The target is a YokU family protein from Bacillaceae.

Target sequence: MTNNSLKCDWCQEDNLEELKAVVHWELPDGSRAITITNVPSFYCEKCKFTYQKEDVVKTIEDQLLLISTELLPVSVSFEELMKQPRLLKRNYFDFSSYN

Starting antibody Fv, with each chain numbered sequentially: VH: QVQLVQSGAEVKKPGSSVKVSCKASGGDFSRHIISWVRQAPGQGLEYLGEVYVRAGIPNYNKKFKGRVTITADKSTSTAYMELSSLRSEDTAVYYCARRPWAISDGPFNPEYWGQGTMVTVSS VL: DVVMTQSPLSLPVTLGQPASISCRSSQSLDEEEEVIILNWFQQRPGQSPRRLIYKVSTRDSGVPDRFSGSGSGTDFTLKISRVEAEDVGVYYCMQKLGKQETFGQGTKLEIK

Structure prediction before any mutation:
């Protein structure tokens, strides 16, 4: 059995192309939507659409729930989004007087 | 095949409360937003609020703040909308709708609606 | 609060002819440099609403290409290039600016 990571989730054909894409995302506090650029994506030549695999979608959701989104720019790259400090990580560094 | 099935019609007295359920089947319930919209007889659509299911974070229309409570139970894939201090003006069909958190293009940004629940408030 | 005003409220159309529905917001949806959340919904007689268009101009899956959306700022339009019998119903625009979603009053499209 082969890993079918290159198969389209909709038509099941072996015609996916890897690319980077722009996606739009509502923020979890409901305040606004942002643009995320350079998101790892796939294009299905048969279906003629671009989409993200479940892993990437869940990664974005997890990050957005764990960071402060108030100061995010309207448009942020996937890489810059993933570099945002998580609240627990920020709390850890705030214990610097502890040392 | 995604389906949203709402609880049955209700007749309520002024001053009481109603709780409408919306059970989702198909897809990953926890990765969605469930919104609630109502429609009075012969009238347009009016937003009540929504819940970001995974986070449990509700957002409410300010008009209804204090009277509406929207929750979700991940274990049963069911969202709830409770409206308190009912008035005759609250007589309406109440709809739930489900959409993904991402605003993606193509078939990966579907929006599904429940069949509606008639709530009648009369003395 | 953002108010959405639709025109016309009643739209009789001959089969096969184009139809155009206008939606105006009380404040610009572009001012925050955000993604514009302006959607169009169809409600056929006796049915639940159905989203047709999201992000101003993107058609939902399964929506015929005779439906198109356009606009910016305060002025938005839904067009139907050739009206068919199945298009009878009420059409709503909806915006989400911040945490508040607001619908227009609806436009009743009927065949004449």

The structures and binding effects we discuss are all computed predictions, and none has been measured.

## Step 1: Heavy 103, light 34

We begin with heavy I103S and light E34I. Heavy Ile103 pairs its backbone with target His24 and packs against His24 and Glu26, while light Glu34 rests on target Arg32.

Predicted binding is reduced, so the start remains our working design. Serine keeps the backbone hydrogen bond but loses the packing, and the new light-chain isoleucine only grazes target Val74. Lost side-chain contact at either site could be responsible.

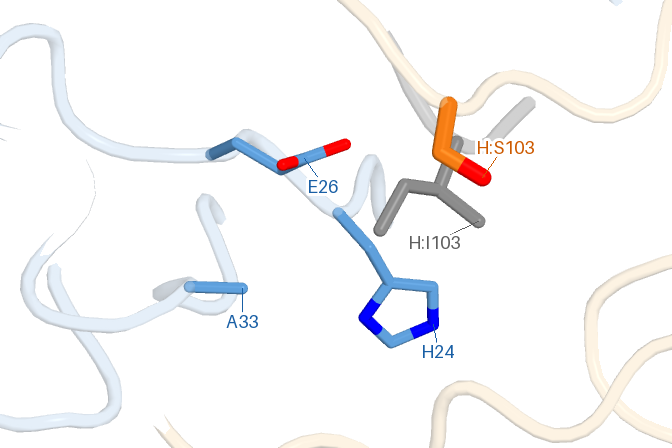
Heavy I103S, with the old side chain in gray, the new one in orange, and target His24, Glu26 and Ala33 in blue. Throughout, dashed lines are the polar contacts of just the one model drawn; some don't hold up in repeat predictions, and the text doesn't count them.

## Step 2: Heavy 31, light 35

Next come heavy R31Q and light V35A. The arginine forms salt bridges with target Glu54 and Glu61, and the valine touches target His24 and Ala33.

The predicted effect is negative. Glutamine makes neither bridge, and alanine reaches only His24. That acidic target helix probably prefers a positive partner, though the smaller light-chain residue may also matter.

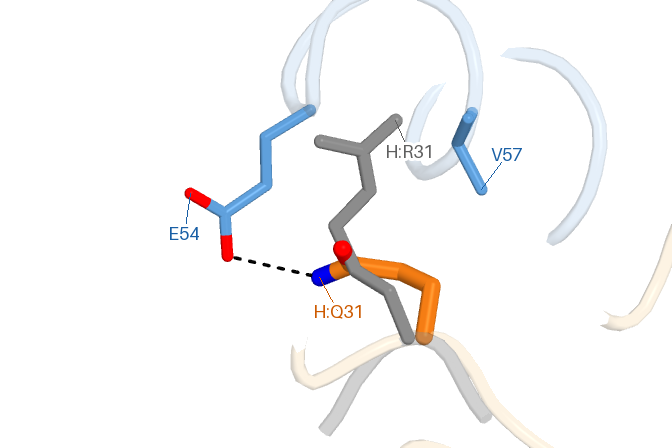
Heavy R31Q near target Glu54 and Val57, with the old binder laid onto the new pose.

## Step 3: Heavy 108, light 33

Now consider heavy F108W with light E33D. The phenylalanine, in CDR-H3, lies against target Phe49 and Tyr51; the glutamate just brushes target Val74.

We get reduced predicted binding. Tryptophan settles on target Trp10 instead, and light Lys55 loses its hydrogen bond to target His24. Perhaps the larger ring disturbs the surrounding fit.

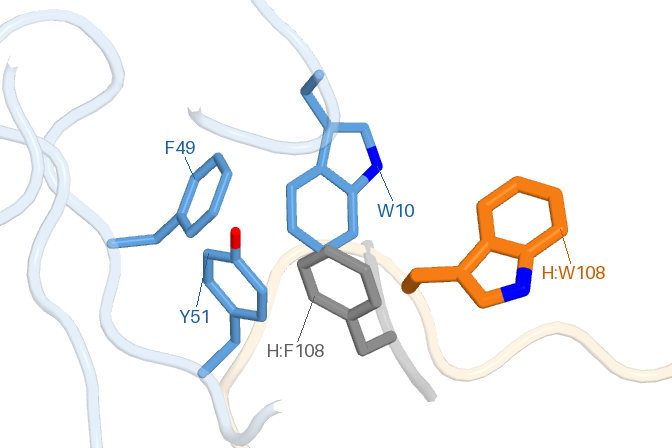
Heavy F108W with target Trp10, Phe49 and Tyr51.

## Step 4: Heavy 54 and 101, light 32

Here we combine heavy R54V, heavy W101F and light E32D. Heavy Arg54 bridges to target Glu61 and Asp62 but sits near the target's positive Lys58. Heavy Trp101 covers target Trp25, Glu26, Pro28, Glu61 and Leu65, and light Glu32 skims target Val74.

The predicted effect is positive, and all three mutations enter the working design. Valine keeps the arginine's contact with Leu65, while phenylalanine retains Trp25, Pro28 and a backbone bond to Glu26. Relief of the charge repulsion may outweigh the lost contacts, but we cannot credit one mutation.

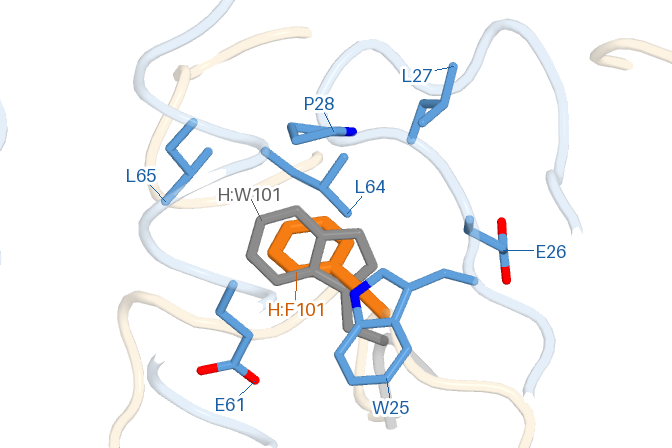
Heavy W101F among target Trp25, Glu26, Pro28, Glu61 and Leu65.

## Step 5: Heavy 30, 59 and 108

Take heavy S30I, N59Q and F108N together. The serine touches target Tyr98, the asparagine grazes target Asp29 and Gly30, and the phenylalanine now lies against target Asp9, Tyr51, Lys53 and Glu54.

Predicted binding is essentially unchanged, so we keep the working design. Heavy Ile30 finds target Phe95, and heavy Gln59 and Asn108 hydrogen-bond to the target backbone at Gly30 and Gln52, respectively. These bonds may offset the lost ring.

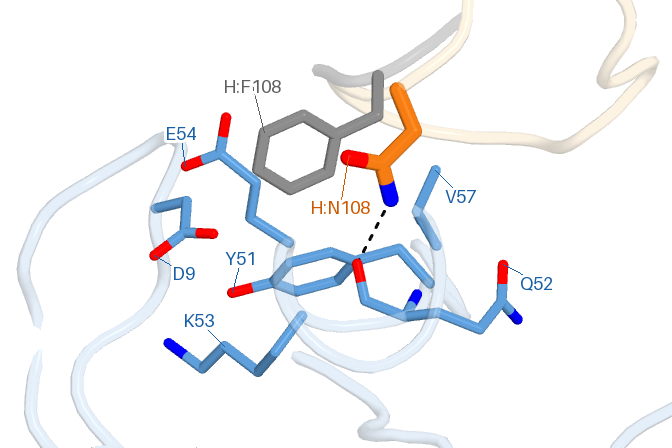
Heavy F108N with target Asp9, Tyr51, Gln52, Lys53, Glu54 and Val57.

## Step 6: Heavy 52 and 107

What about heavy Y52D with P107A? The tyrosine, in CDR-H2, hydrogen-bonds to target Glu26 and leans on Pro28 and Gly30. The proline nestles against target Asp9, Trp10 and Tyr51.

Predicted binding is sharply reduced, and no reliable pose emerges. We can only suspect that removing both rings, and placing an acid beside Glu26, is costly.

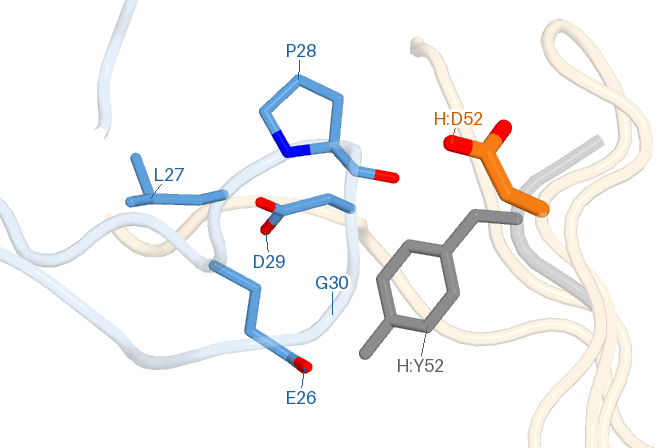
Heavy Y52D laid onto the earlier design's pose, beside target Glu26 through Gly30.

## Step 7: Heavy 101, 106 and 108

Within CDR-H3, we try heavy F101L, G106D and F108Y. Heavy Phe101 contacts target Trp25 and Pro28, the glycine skims target Trp10 and Phe49, and heavy Phe108 occupies its patch around target Tyr51.

This combination has a negative predicted effect. Leucine keeps Pro28 and the backbone bond but loses Trp25, aspartate makes little contact, and tyrosine moves to Trp10 and Phe49. Lost aromatic packing on Trp25 is one plausible cause.

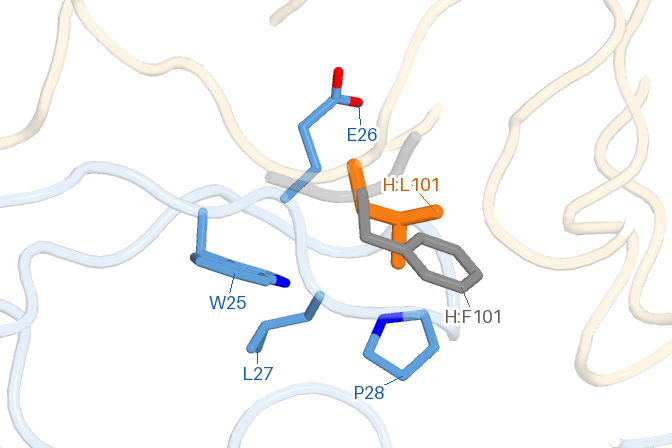
Heavy F101L beside target Trp25 through Pro28.

## Step 8: Heavy 52, light 30

Now heavy Y52L comes with light D30N. Recall that the tyrosine holds target Glu26, Pro28 and Gly30; the aspartate has no stable target partner.

The predicted effect is strongly negative. Leucine keeps only Pro28, and light Asn30 stays out of contact. That points to the tyrosine, whose ring and hydroxyl a purely greasy side chain apparently cannot replace.

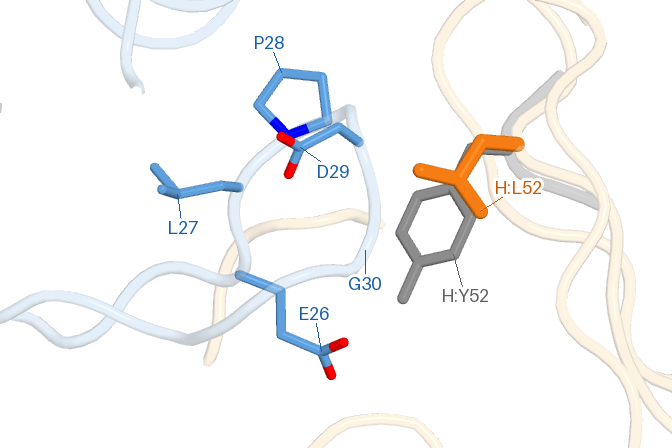
Heavy Y52L against target Glu26 through Gly30.

## Step 9: Heavy 31, 33 and 105

Our mutations here are heavy R31L, I33L and D105N. In the working design, the arginine bridges to target Glu61 and Asp62. The isoleucine brushes target Glu26, and the aspartate target Phe49.

Predicted binding is greatly reduced. Heavy Leu31 packs against target Glu61 and Leu65 without any charge pairing, the other two remain marginal, and light Lys55 loses its bond to target His24. As with glutamine, the missing positive charge is the likeliest problem.

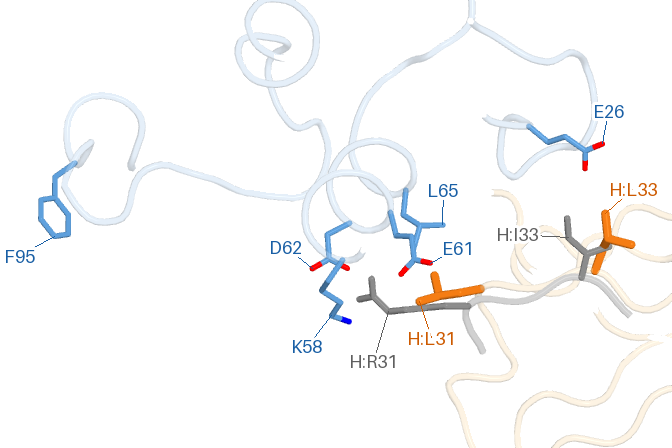
Heavy R31L and I33L with target Glu26, Glu61, Asp62 and Leu65.

## Step 10: Heavy 52, 99 and 106

Consider heavy Y52V, R99Y and G106N. The tyrosine and arginine both engage target Glu26, by hydrogen bond and salt bridge respectively, while the glycine hardly meets the target.

The result is a large negative predicted effect, with no trustworthy pose to inspect. Taking two partners from Glu26 at once would plausibly explain it.

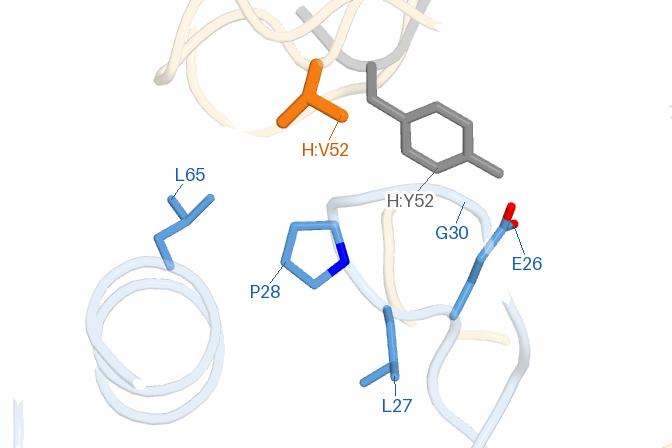
Heavy Y52V with target Glu26, Pro28, Gly30 and Leu65.

## Step 11: Heavy 52, 103 and 108

Next we have heavy Y52R, I103N and F108M. These replace the tyrosine on target Glu26, the isoleucine on target His24 and Glu26, and the phenylalanine by target Tyr51.

Predicted binding is reduced, and the pose shifts. Arginine bonds to the target backbone and bridges to target Glu61, which heavy Arg31 abandons for target Asp9. Asparagine keeps only its backbone bond, and methionine scarcely makes contact. The new polar links seem not to repay the lost packing.

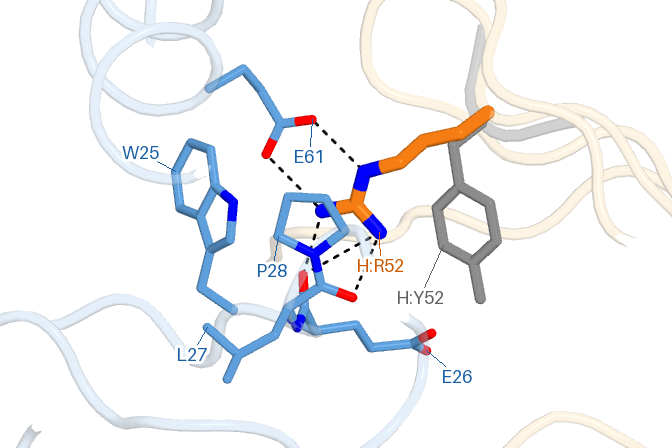
Heavy Y52R near target Glu26, Leu27, Pro28 and Glu61, with the old binder laid onto the new pose.

## Step 12: Heavy 103 and 108

Suppose we make heavy I103L and F108E. The isoleucine lies on target His24 and Glu26, and the phenylalanine's target neighbors include Asp9 and Glu54.

Here the predicted effect is negative. Leucine preserves the isoleucine's contacts, whereas glutamate leaves its patch for target Trp10. Suspicion therefore falls on the glutamate, which those acidic neighbors may repel.

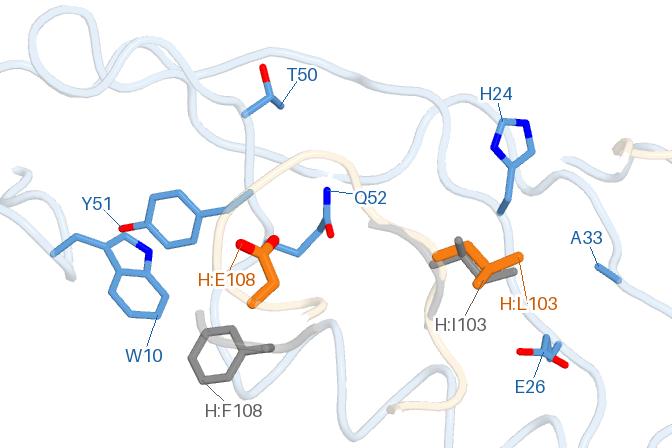
Heavy F108E and I103L with target Trp10, His24, Glu26 and Tyr51.

## Step 13: Heavy 52 and 107

We now pair heavy Y52L with P107F, changing the tyrosine at target Glu26 and the proline against target Asp9, Trp10 and Tyr51.

Predicted binding is severely reduced, and the complex cannot be placed with confidence. This echoes the earlier leucine at heavy 52, so we learn little about the phenylalanine itself.

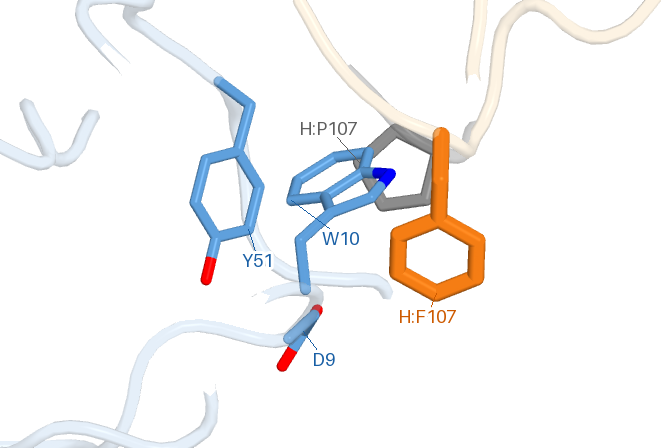
Heavy P107F with target Asp9, Trp10 and Tyr51.

## Step 14: Heavy 31 and 32

Turn to CDR-H1, with heavy R31K and H32R. The arginine pairs with target Glu61 and Asp62, while the histidine makes no lasting contact.

Predicted binding is improved, and we carry both mutations forward. Heavy Lys31 bridges to Asp62 and touches target Leu65, while heavy Arg32 takes Glu61. Giving each acid its own positive partner likely suits this helix.

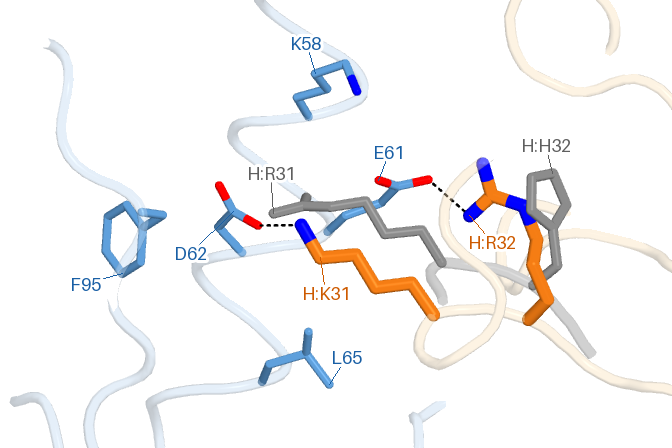
Heavy R31K and H32R with target Lys58, Glu61, Asp62 and Leu65.

## Step 15: Heavy 101 and 108, light 33

From there we try heavy F101Y, heavy F108D and light E33Y. Heavy Phe101 contacts target Trp25, Glu26 and Pro28, heavy Phe108 sits by target Asp9 and Glu54, and the glutamate grazes target Val74.

We see a strongly negative predicted effect. The pose moves, heavy Tyr101 loses Trp25, neither of the other new residues holds a contact, and heavy Arg32 loses its bridge. A poorly accommodated hydroxyl, another acid at heavy 108, or both could be responsible.

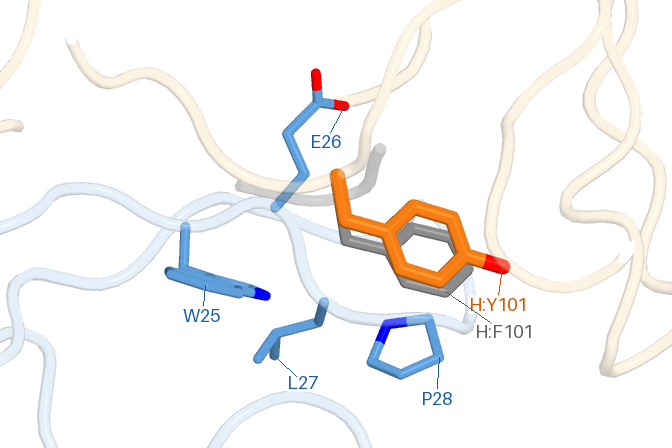
Heavy F101Y beside target Trp25 through Pro28.

## Step 16: Heavy 109, light 33

Now take heavy N109V and light E33D. Both original residues make only glancing contact, with target Val57 and Val74 respectively.

Predicted binding comes out reduced. Valine packs against Val57, and aspartate has no steady partner. These contacts do not explain the result.

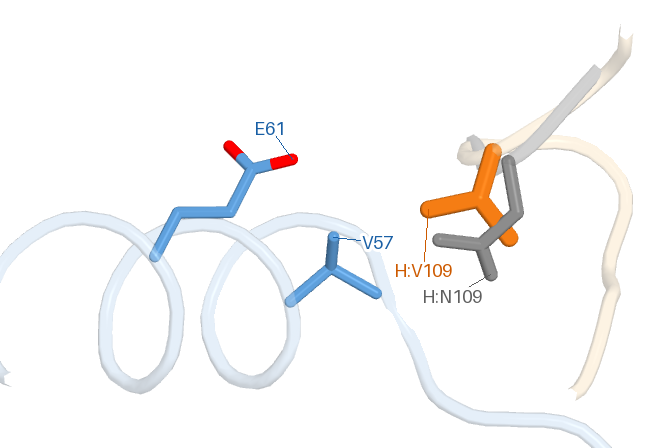
Heavy N109V with target Val57 and Glu61.

## Step 17: Heavy 101, light 58

Here the mutations are heavy F101W and light T58N. The phenylalanine rests on target Trp25, Glu26 and Pro28; the threonine has no regular target contact.

The predicted effect is positive, and both join the working design. Tryptophan extends to target Glu61 and Leu65, though heavy Lys31 gives up Leu65. Light Asn58 stays out of contact, so the larger ring probably supplies the gain, suggesting that step 4 gains despite losing it.

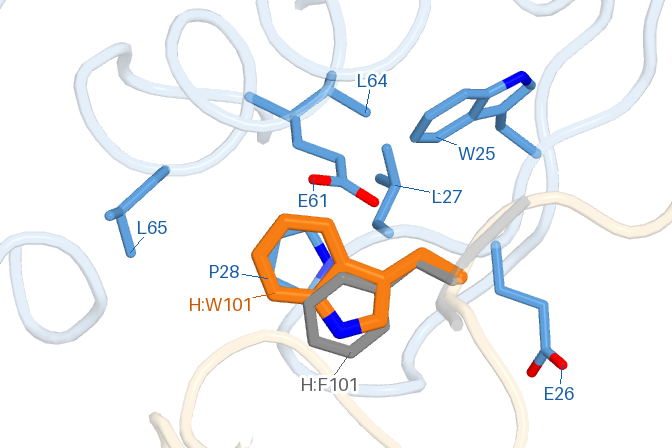
Heavy F101W among target Trp25, Glu26, Pro28, Glu61 and Leu65.

## What the predictions favor

Our best design carries heavy R31K, H32R and R54V with light E32D and T58N, and its predicted binding is greatly improved over the start.

Final sequence: VH: QVQLVQSGAEVKKPGSSVKVSCKASGGDFSKRIISWVRQAPGQGLEYLGEVYVVAGIPNYNKKFKGRVTITADKSTSTAYMELSSLRSEDTAVYYCARRPWAISDGPFNPEYWGQGTMVTVSS VL: DVVMTQSPLSLPVTLGQPASISCRSSQSLDEDEEVIILNWFQQRPGQSPRRLIYKVSNRDSGVPDRFSGSGSGTDFTLKISRVEAEDVGVYYCMQKLGKQETFGQGTKLEIK

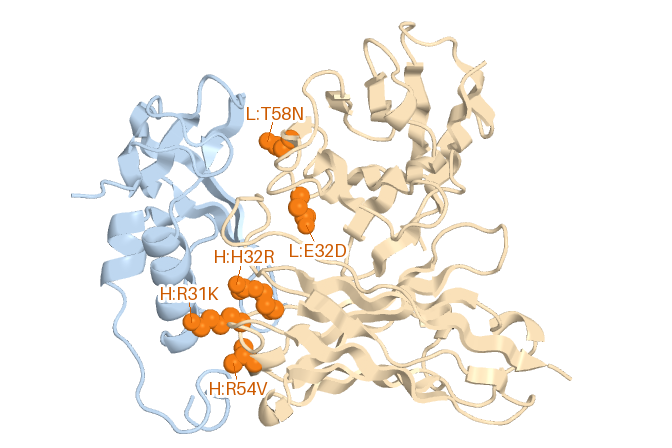
The final complex, with the target pale blue, the binder pale orange and side chains that differ from the start as orange spheres.

So what does this target want? The predictions favor a firm hold on its stretch from His24 to Gly30. That means tyrosine at heavy 52, with positive heavy Arg99 and light Lys96, around target Glu26. It also means backbone pairing through heavy 101 and 103, with tryptophan at the first and a branched hydrophobic side chain at the second.

Along the target helix, they favor positive residues at heavy 31 and 32 for Asp62 and Glu61, and a compact valine at heavy 54 against Leu65. Heavy Pro107 and Phe108 cover the patch around target Asp9, although asparagine at heavy 108 is tolerated in one combination.

Bearing in mind that these mutations come in groups, the predictions argue against replacing heavy Tyr52, neutralizing heavy 31, making heavy 103 small or polar, or putting an acid at heavy 108.